# A minibinder against an HxlR family transcriptional regulator

The binder covered an arginine-rich surface of an HxlR family transcriptional regulator from Actinomycetes, where helices lay beside strands and a loop. The starting design was a helical minibinder of 73 residues. All structures and binding effects described here were inferred by computation, and none was observed in an experiment.

Target sequence: MGAPQPRPRPGSRRPARARLADGHLANVYSAACPSRQALDRLADKWSVLLIGALSPAPQRFGQLRDQIDGISEKMLTRTLRSLERDGLVSREALVDRTVIYRLTVLGRTLQEPMSAIRQWAERYINEIEQARLLSDSVDDRD

Starting binder: MDVDKLILEVIQENIEELTDDTMQAILNKIRARYLAEAKALGIEPTKEDMDDLTDQSFSLLFDALDEKERAAQ

Modelled complex:
């Protein structure tokens, strides 16, 4: 064995895979694993967009509805409630009874990975559309 | 008009039916009652008034549904 590994500092390092209460390591390729089930909830387009909308600042329900084109109130409430149940979003009633939604500490851990997905979509969409056009042209060949 | 009281009354009248799937329908009942009370008072709610109602209603609906789930344990 080489030199001893340095001890993790508090808050400076997290293991690559969480150990579950039953002793197994989290595995997103197992359909029964809680990490897979959480991933399935988060792979929703509205979750990706909502985390993005809350990233700069807390917002009210109406602000989120107006910012996210095409979201219905039903889908916004469903998504907010799911994220709240997962501990990723919290809501707060202010002194004037305004209600705001914000990312929790845990929810902020999703900012970077979800931003990467949104940025990738915006950066490479023309290549995707070109590939789809070529595929459709081959299919149209008699 | 006491908006919190109005919201809680509608929630209580519909508490048995309250689920994640029915929440939107109950919100619409809250809106209808709010608009009826505003009309009776000669008040025309602004967009901000309706957004405030929506914000407050969903928060109280989330609380009520959480309480139902806790009581069922």
């Amino acid at each position: 064995m080489g030199a001893p590994q340095p001890r993790p500092r508090p808050g400076s390092r997290r293991p690559a895979r969480a150990r579950l209460a039953d002793g197994h390591l989290a595995n997103v390729y197992s359909a029964a694993c809680p990490s897979r089930q959480a991933l399935d909830r988060l792979a929703d387009k509205w979750s990706v967009l909502l985390i993005g909308a809350l990233s700069p600042a807390p917002q009210r329900f109406g602000q989120l509805r107006d910012q996210i084109d095409g979201i219905s109130e039903k889908m916004l409430t469903r998504t907010l409630r799911s994220l709240e149940r997962d501990g990723l979003v919290s809501r707060e009633a202010l002194v004037d009874r305004t209600v705001i939604y914000r990312l929790t500490v845990l929810g902020r851990t999703l900012q970077e990975p979800m931003s990467a997905i949104r940025q990738w979509a915006e950066r490479y969409i023309n290549e995707i559309e070109q590939a789809r056009l070529l595929s459709d042209s081959v299919d149209d060949r008699d | 008009m006491d908006v919190d009281k109005l919201i809680l009354e509608v929630i209580q009248e519909n508490i048995e039916e309250l689920t994640d799937d029915t929440m939107q329908a109950i919100l619409n009942k809250i809106r209808a009652r709010y608009l009826a009370e505003a009309k009776a008072l000669g008040i025309e709610p602004t967009k901000e008034d309706m957004d405030d109602l929506t914000d407050q209603s969903f928060s109280l609906l989330f609380d009520a549904l959480d309480e139902k789930e806790r009581a069922a344990q």

Each step mutated the current lead, meaning the best binder up to that point.

## The third helix and the loop before the second

Step 1, glutamine in place of Thr54, scored below the starting design. Either side chain rested against target Phe61 from the binder's third helix. Small contacts shifted elsewhere, but none clearly explained the decline.

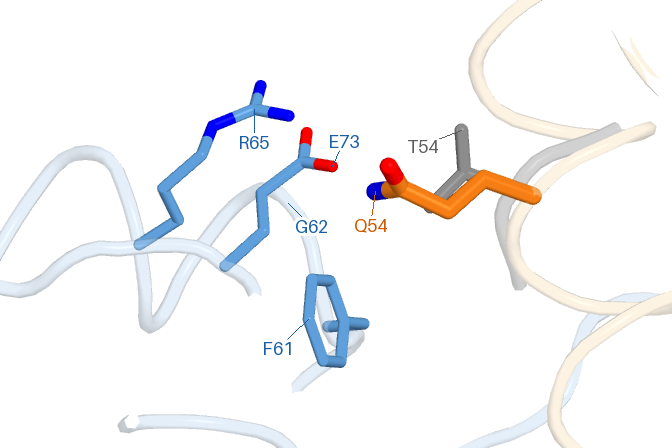
Glutamine (orange) in place of Thr54 (gray), with target Phe61, Gly62, Arg65 and Glu73 (blue). Throughout, dashed lines are the polar contacts of just the one model drawn; only those that persist from model to model count as bonds in the text.

Step 2 put serine in place of Asp20 and was expected to hurt. This loop aspartate had formed salt bridges with target Arg81 and Arg85, whereas serine only grazed Arg81. The lost negative charge was the likely cost.

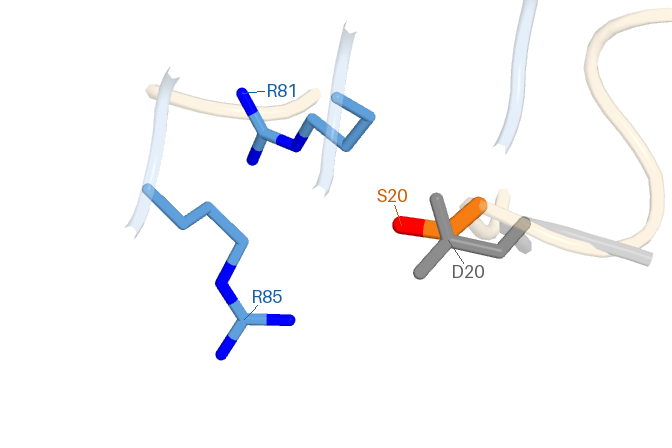
Serine in place of Asp20, with target Arg81 and Arg85.

Step 3 combined glutamate in place of Asp20 with isoleucine in place of Asp55 and scored about level with the current lead, which was retained. The binder shifted, and its Glu20 met target Lys74 and Arg78 instead of Arg81 and Arg85. Isoleucine lay against target Phe61 but gave up the aspartate's hydrogen bond to that backbone and its salt bridge to target Arg60. Gains and losses may have cancelled.

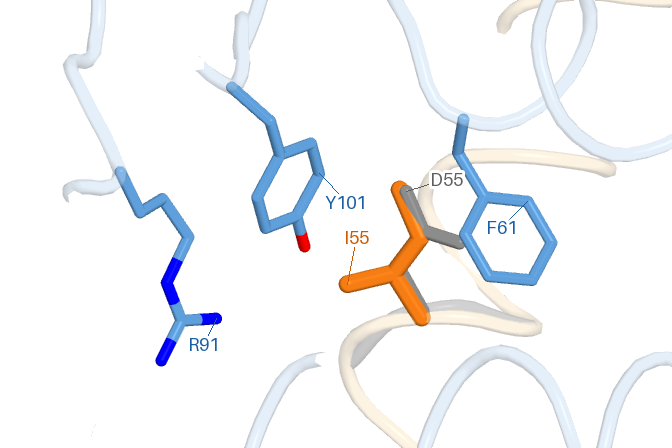
Isoleucine in place of Asp55, with the old binder overlaid on the new pose beside target Phe61, Arg91 and Tyr101.

## The middle of the third helix

Step 4, aspartate in place of Gln56 with arginine in place of Phe62, was strongly disfavored by the calculation. Gln56 had only brushed the target, but Phe62 had nestled among target Thr77, Arg81, Arg91 and Tyr101. The mutant could not be placed reliably. A positive charge between arginines was a plausible cause, though the mutations were not tested apart.

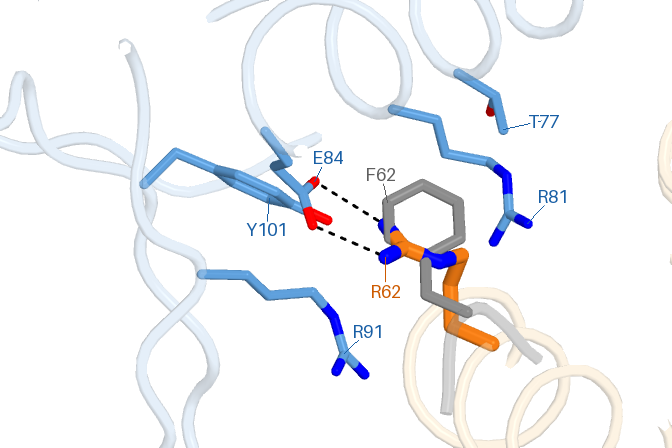
Arginine in place of Phe62, with target Thr77, Arg81, Glu84, Arg91 and Tyr101.

Step 5, asparagine in place of Ser59, was favored by the calculation and became the current lead. Like serine, asparagine hydrogen-bonded to target Arg91 and touched target Val99. Its longer amide may have fitted these strand residues better, but the contacts showed no clear reason.

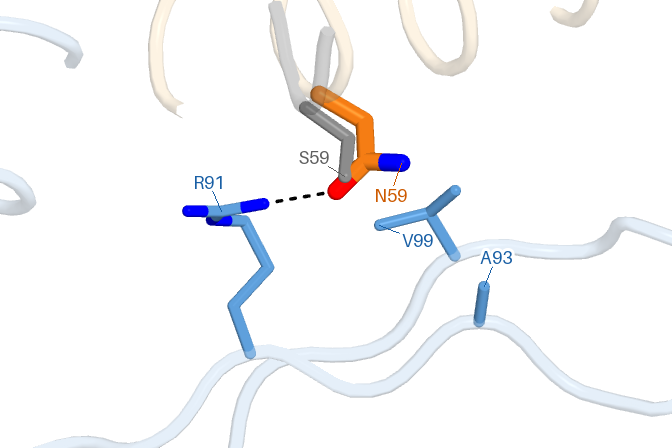
Asparagine in place of Ser59, with target Arg91, Ala93 and Val99.

With aspartate in place of Phe62, step 6 was far less likely to bind, by the model. Aspartate made salt bridges with target Arg81 and Arg91, but lost the ring's packing against target Thr77 and Tyr101 and approached the target's negative Glu84. Charge pairing apparently could not replace an aromatic ring filling this site.

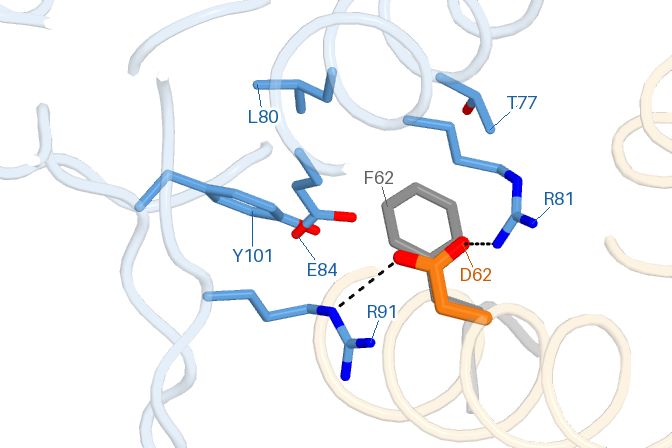
Aspartate in place of Phe62, with target Thr77, Leu80, Arg81, Glu84, Arg91 and Tyr101.

## The two ends of the third helix

Step 7, aspartate in place of Glu48, made no appreciable difference to the calculation and was not kept. Although Glu48 had paired with target Arg60 in the starting model, it had no stable contact in the current lead, and aspartate found none either.

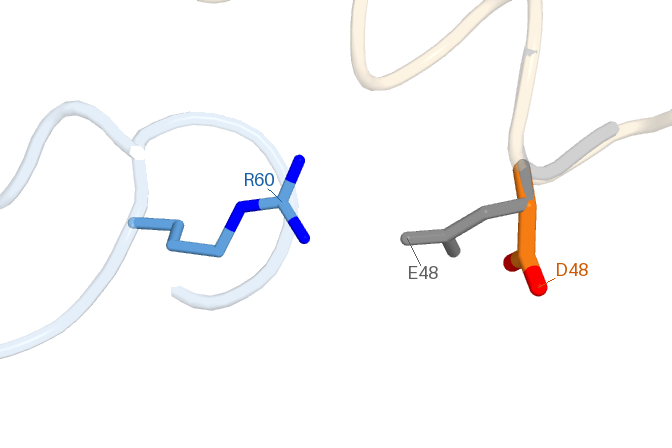
Aspartate in place of Glu48, with target Arg60.

Glutamate in place of Asp66, in step 8, scored alongside the current lead and was set aside. The longer acid kept the salt bridge to target Arg91, lost the one to target Arg81 and stayed near target Glu84. Either acid seemed acceptable here.

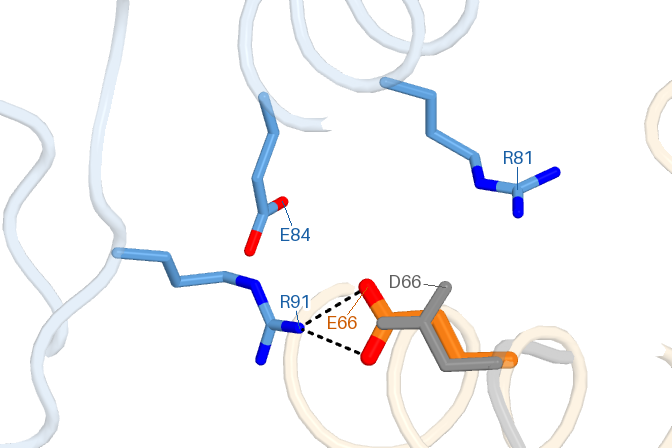
Glutamate in place of Asp66, with target Arg81, Glu84 and Arg91.

Step 9 brought glutamate in place of Asp52 and phenylalanine in place of Leu65, and scored far below the current lead. Position 52 lost its salt bridge to target Arg60. Phenylalanine leaned on target Arg81 as leucine had, but binder Glu69 no longer paired with that arginine. Either mutation could have been responsible.

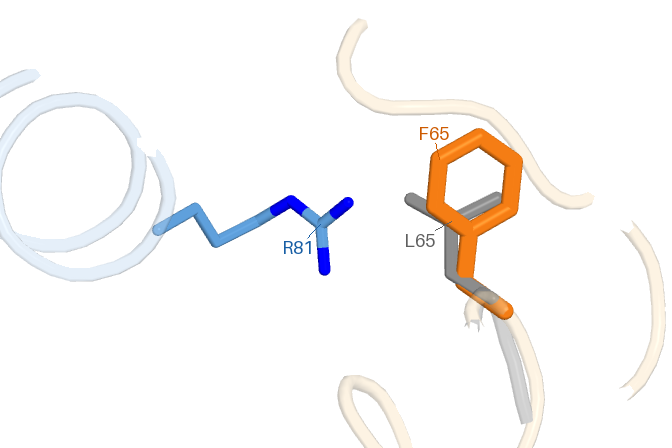
Phenylalanine in place of Leu65, with target Arg81.

## The second helix and the target's strands

Step 10 introduced aspartate in place of Gln24 and glutamate in place of Asp55, a pair that was expected to help. Position 24 traded a hydrogen bond to target Glu73 for a salt bridge to target Lys74. Glu55 still paired with target Arg60, but its hydrogen bond moved from the backbone of target Gly62 to that of Val99, against which it also packed. Both the added charge and the longer reach could have contributed, and both mutations joined Asn59 in the current lead.

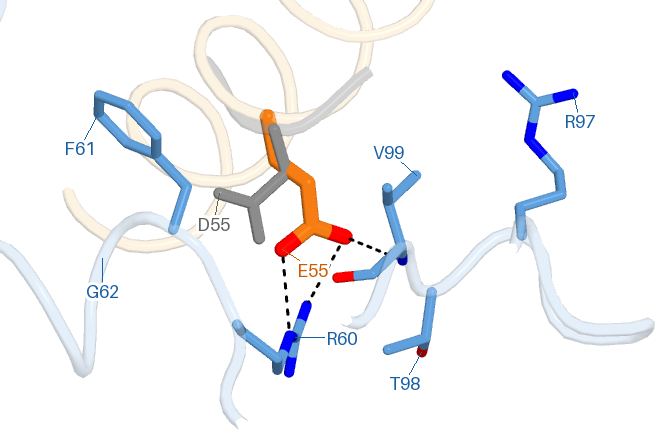
Glutamate in place of Asp55, with target Arg60, Phe61, Gly62, Arg97, Thr98 and Val99.

## Around target Arg81 and Arg91

Step 11, lysine in place of Asp66, was expected to hurt badly. Lysine gained a salt bridge with target Glu84, but surrendered those with target Arg81 and Arg91 and brought positive charge close to the latter. The arginines appeared to matter more than the neighboring acid.

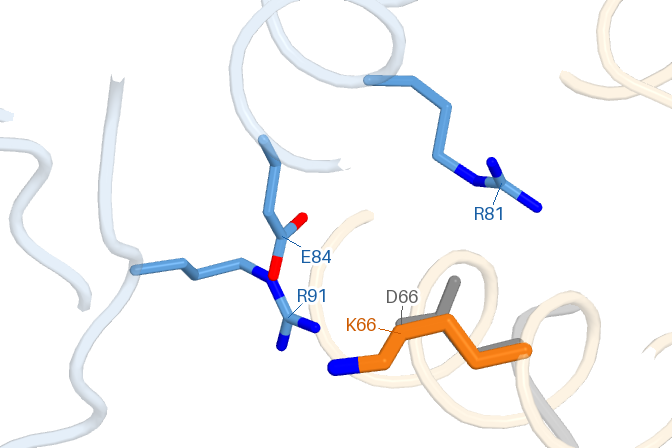
Lysine in place of Asp66, with target Arg81, Glu84 and Arg91.

In step 12, proline in place of Leu65 scored about the same as the current lead and was not adopted. Leucine's contact with target Arg81 disappeared, as did binder Asp66's bridge to it, while binder Asp20 gained a bridge to target Lys74. Proline usually disrupts helices, but may have been tolerated this near the chain's end.

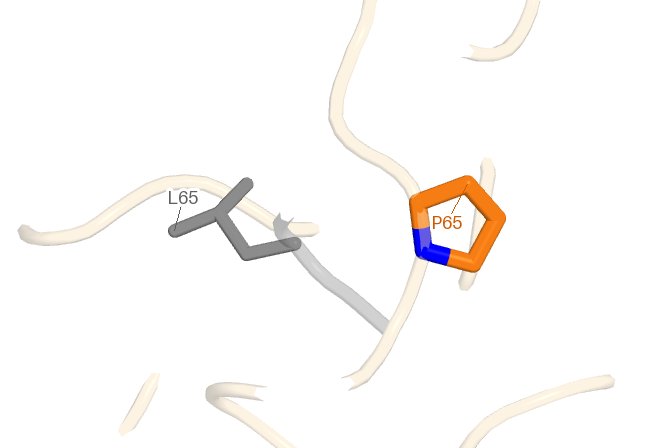
Proline in place of Leu65, with the old binder overlaid on the new pose and no target residue near enough to draw.

Step 13 paired tryptophan in place of Phe62 with glutamate in place of Asp66, and the calculation strongly disfavored it. The larger ring reached target Leu80 and Glu84 but left Thr77, and binder Glu66 made no salt bridge. Since that glutamate alone had been neutral in an earlier lead, suspicion fell on tryptophan or the combination.

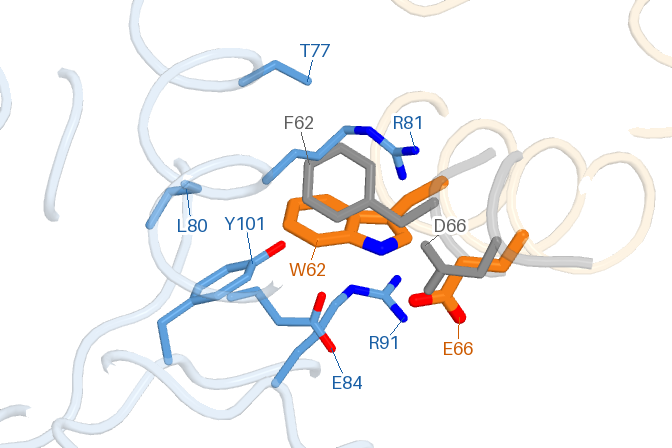
Tryptophan in place of Phe62 and glutamate in place of Asp66, with target Thr77, Leu80, Arg81, Glu84, Arg91 and Tyr101.

## Across the binding face

Step 14, aspartate in place of Glu55 with serine in place of Asn59, scored below the current lead. The shorter acid kept its bridge to target Arg60 but withdrew from target Val99 to the Gly62 backbone, while serine made the same contacts as asparagine. This double reversion agreed with steps 5 and 10 without isolating the value of Glu55.

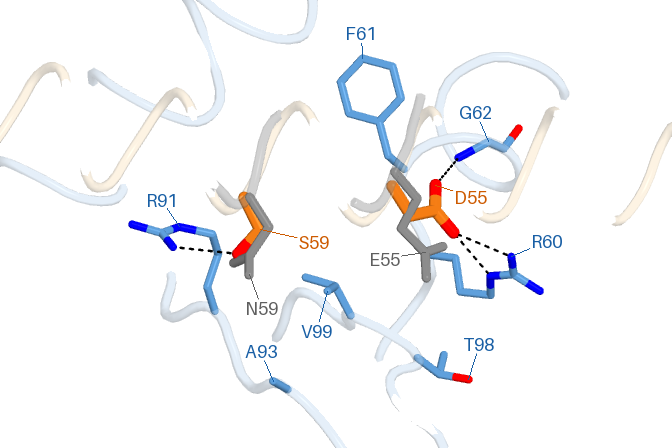
Aspartate in place of Glu55 and serine in place of Asn59, with target Arg60, Phe61, Gly62, Arg91, Ala93, Thr98 and Val99.

Glutamate in place of Asp20 and tryptophan in place of Phe62 made step 15 much less likely to bind, by the model. Glutamate preserved the bridges to target Arg81 and Arg85. Tryptophan again lost target Thr77 and, as in step 13, binder Asp52 parted from target Arg60. The bulkier ring may have disturbed how the whole helix sat.

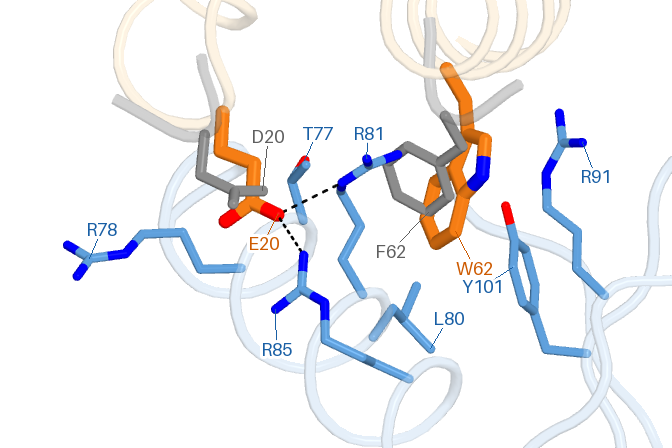
Tryptophan in place of Phe62 and glutamate in place of Asp20, with target Thr77, Arg78, Leu80, Arg81, Arg85, Arg91 and Tyr101.

Step 16, glutamate in place of Asp4 with aspartate in place of Glu69, was disfavored by the calculation. Position 4 lost its salt bridge to target Arg97, and position 69 held target Arg81 but no longer reached Arg85. Charge was unchanged, suggesting that length mattered at one or both sites.

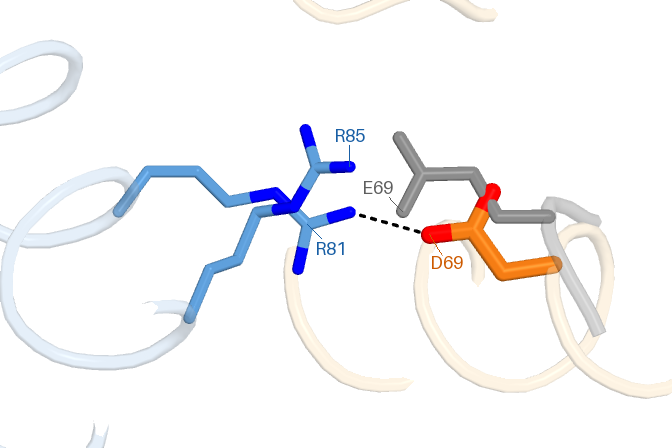
Aspartate in place of Glu69, with target Arg81 and Arg85.

Step 17 placed glutamine in place of Phe62 and tyrosine in place of Asp66, scoring far below the current lead. Of the ring's partners, glutamine retained only target Arg81, and tyrosine found no lasting contact where aspartate had bridged target Arg81 and Arg91. Lost packing and lost charge may both have contributed.

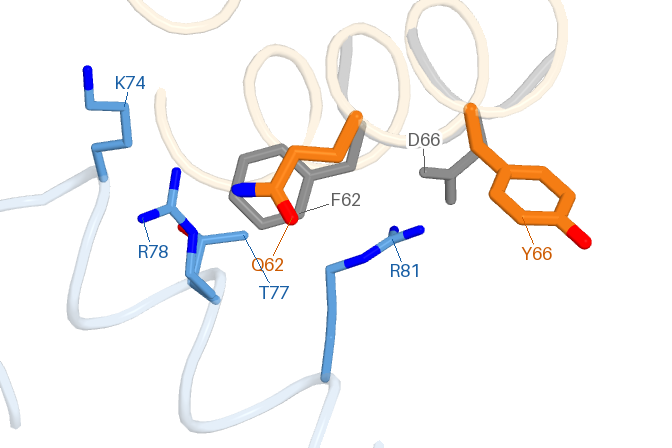
Glutamine in place of Phe62 and tyrosine in place of Asp66, with the old binder overlaid on the new pose beside target Lys74, Thr77, Arg78 and Arg81.

## The whole interface

The best design came from step 10 and carried Asp24, Glu55 and Asn59. It scored far above the start, with a confidently predicted interface.

Final binder: MDVDKLILEVIQENIEELTDDTMDAILNKIRARYLAEAKALGIEPTKEDMDDLTEQSFNLLFDALDEKERAAQ

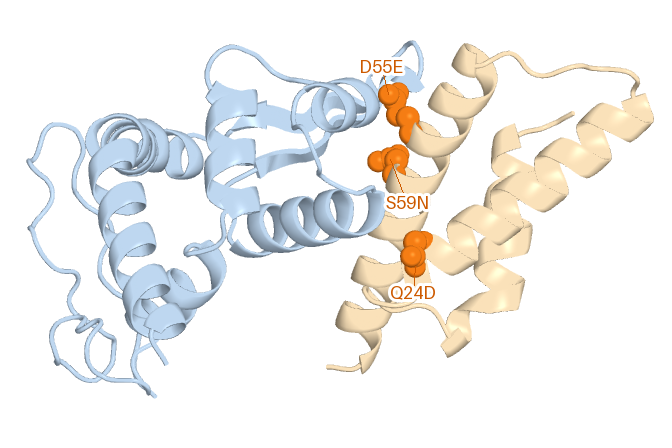
The final complex, with the target pale blue, the binder pale orange and the side chains that differ from the start as orange spheres.

The predictions favored a third helix with aromatic packing surrounded by acids. Binder Phe62 was the clearest requirement, since every design that replaced it, alone or with another mutation, fared far worse. Binder Phe58, never varied, lay against target Phe61, Glu73 and Thr77. Nearby on the binder, threonine was preferred to glutamine at 54, and asparagine to serine at 59.

Around that core, the calculation favored acids at binder positions 20 and 66, facing target Arg81, Arg85 and Arg91, and the combination of Asp24 and Glu55, reaching target Lys74, Arg60 and Val99. Binder Asp4, Asp52 and Glu69 seemed worth keeping at their existing lengths, though that evidence came only from paired mutations. The predictions argued against removing the charge at 20, reversing it at 66, or trading the phenylalanine at 62 for a charged, polar or larger side chain, even when new salt bridges formed.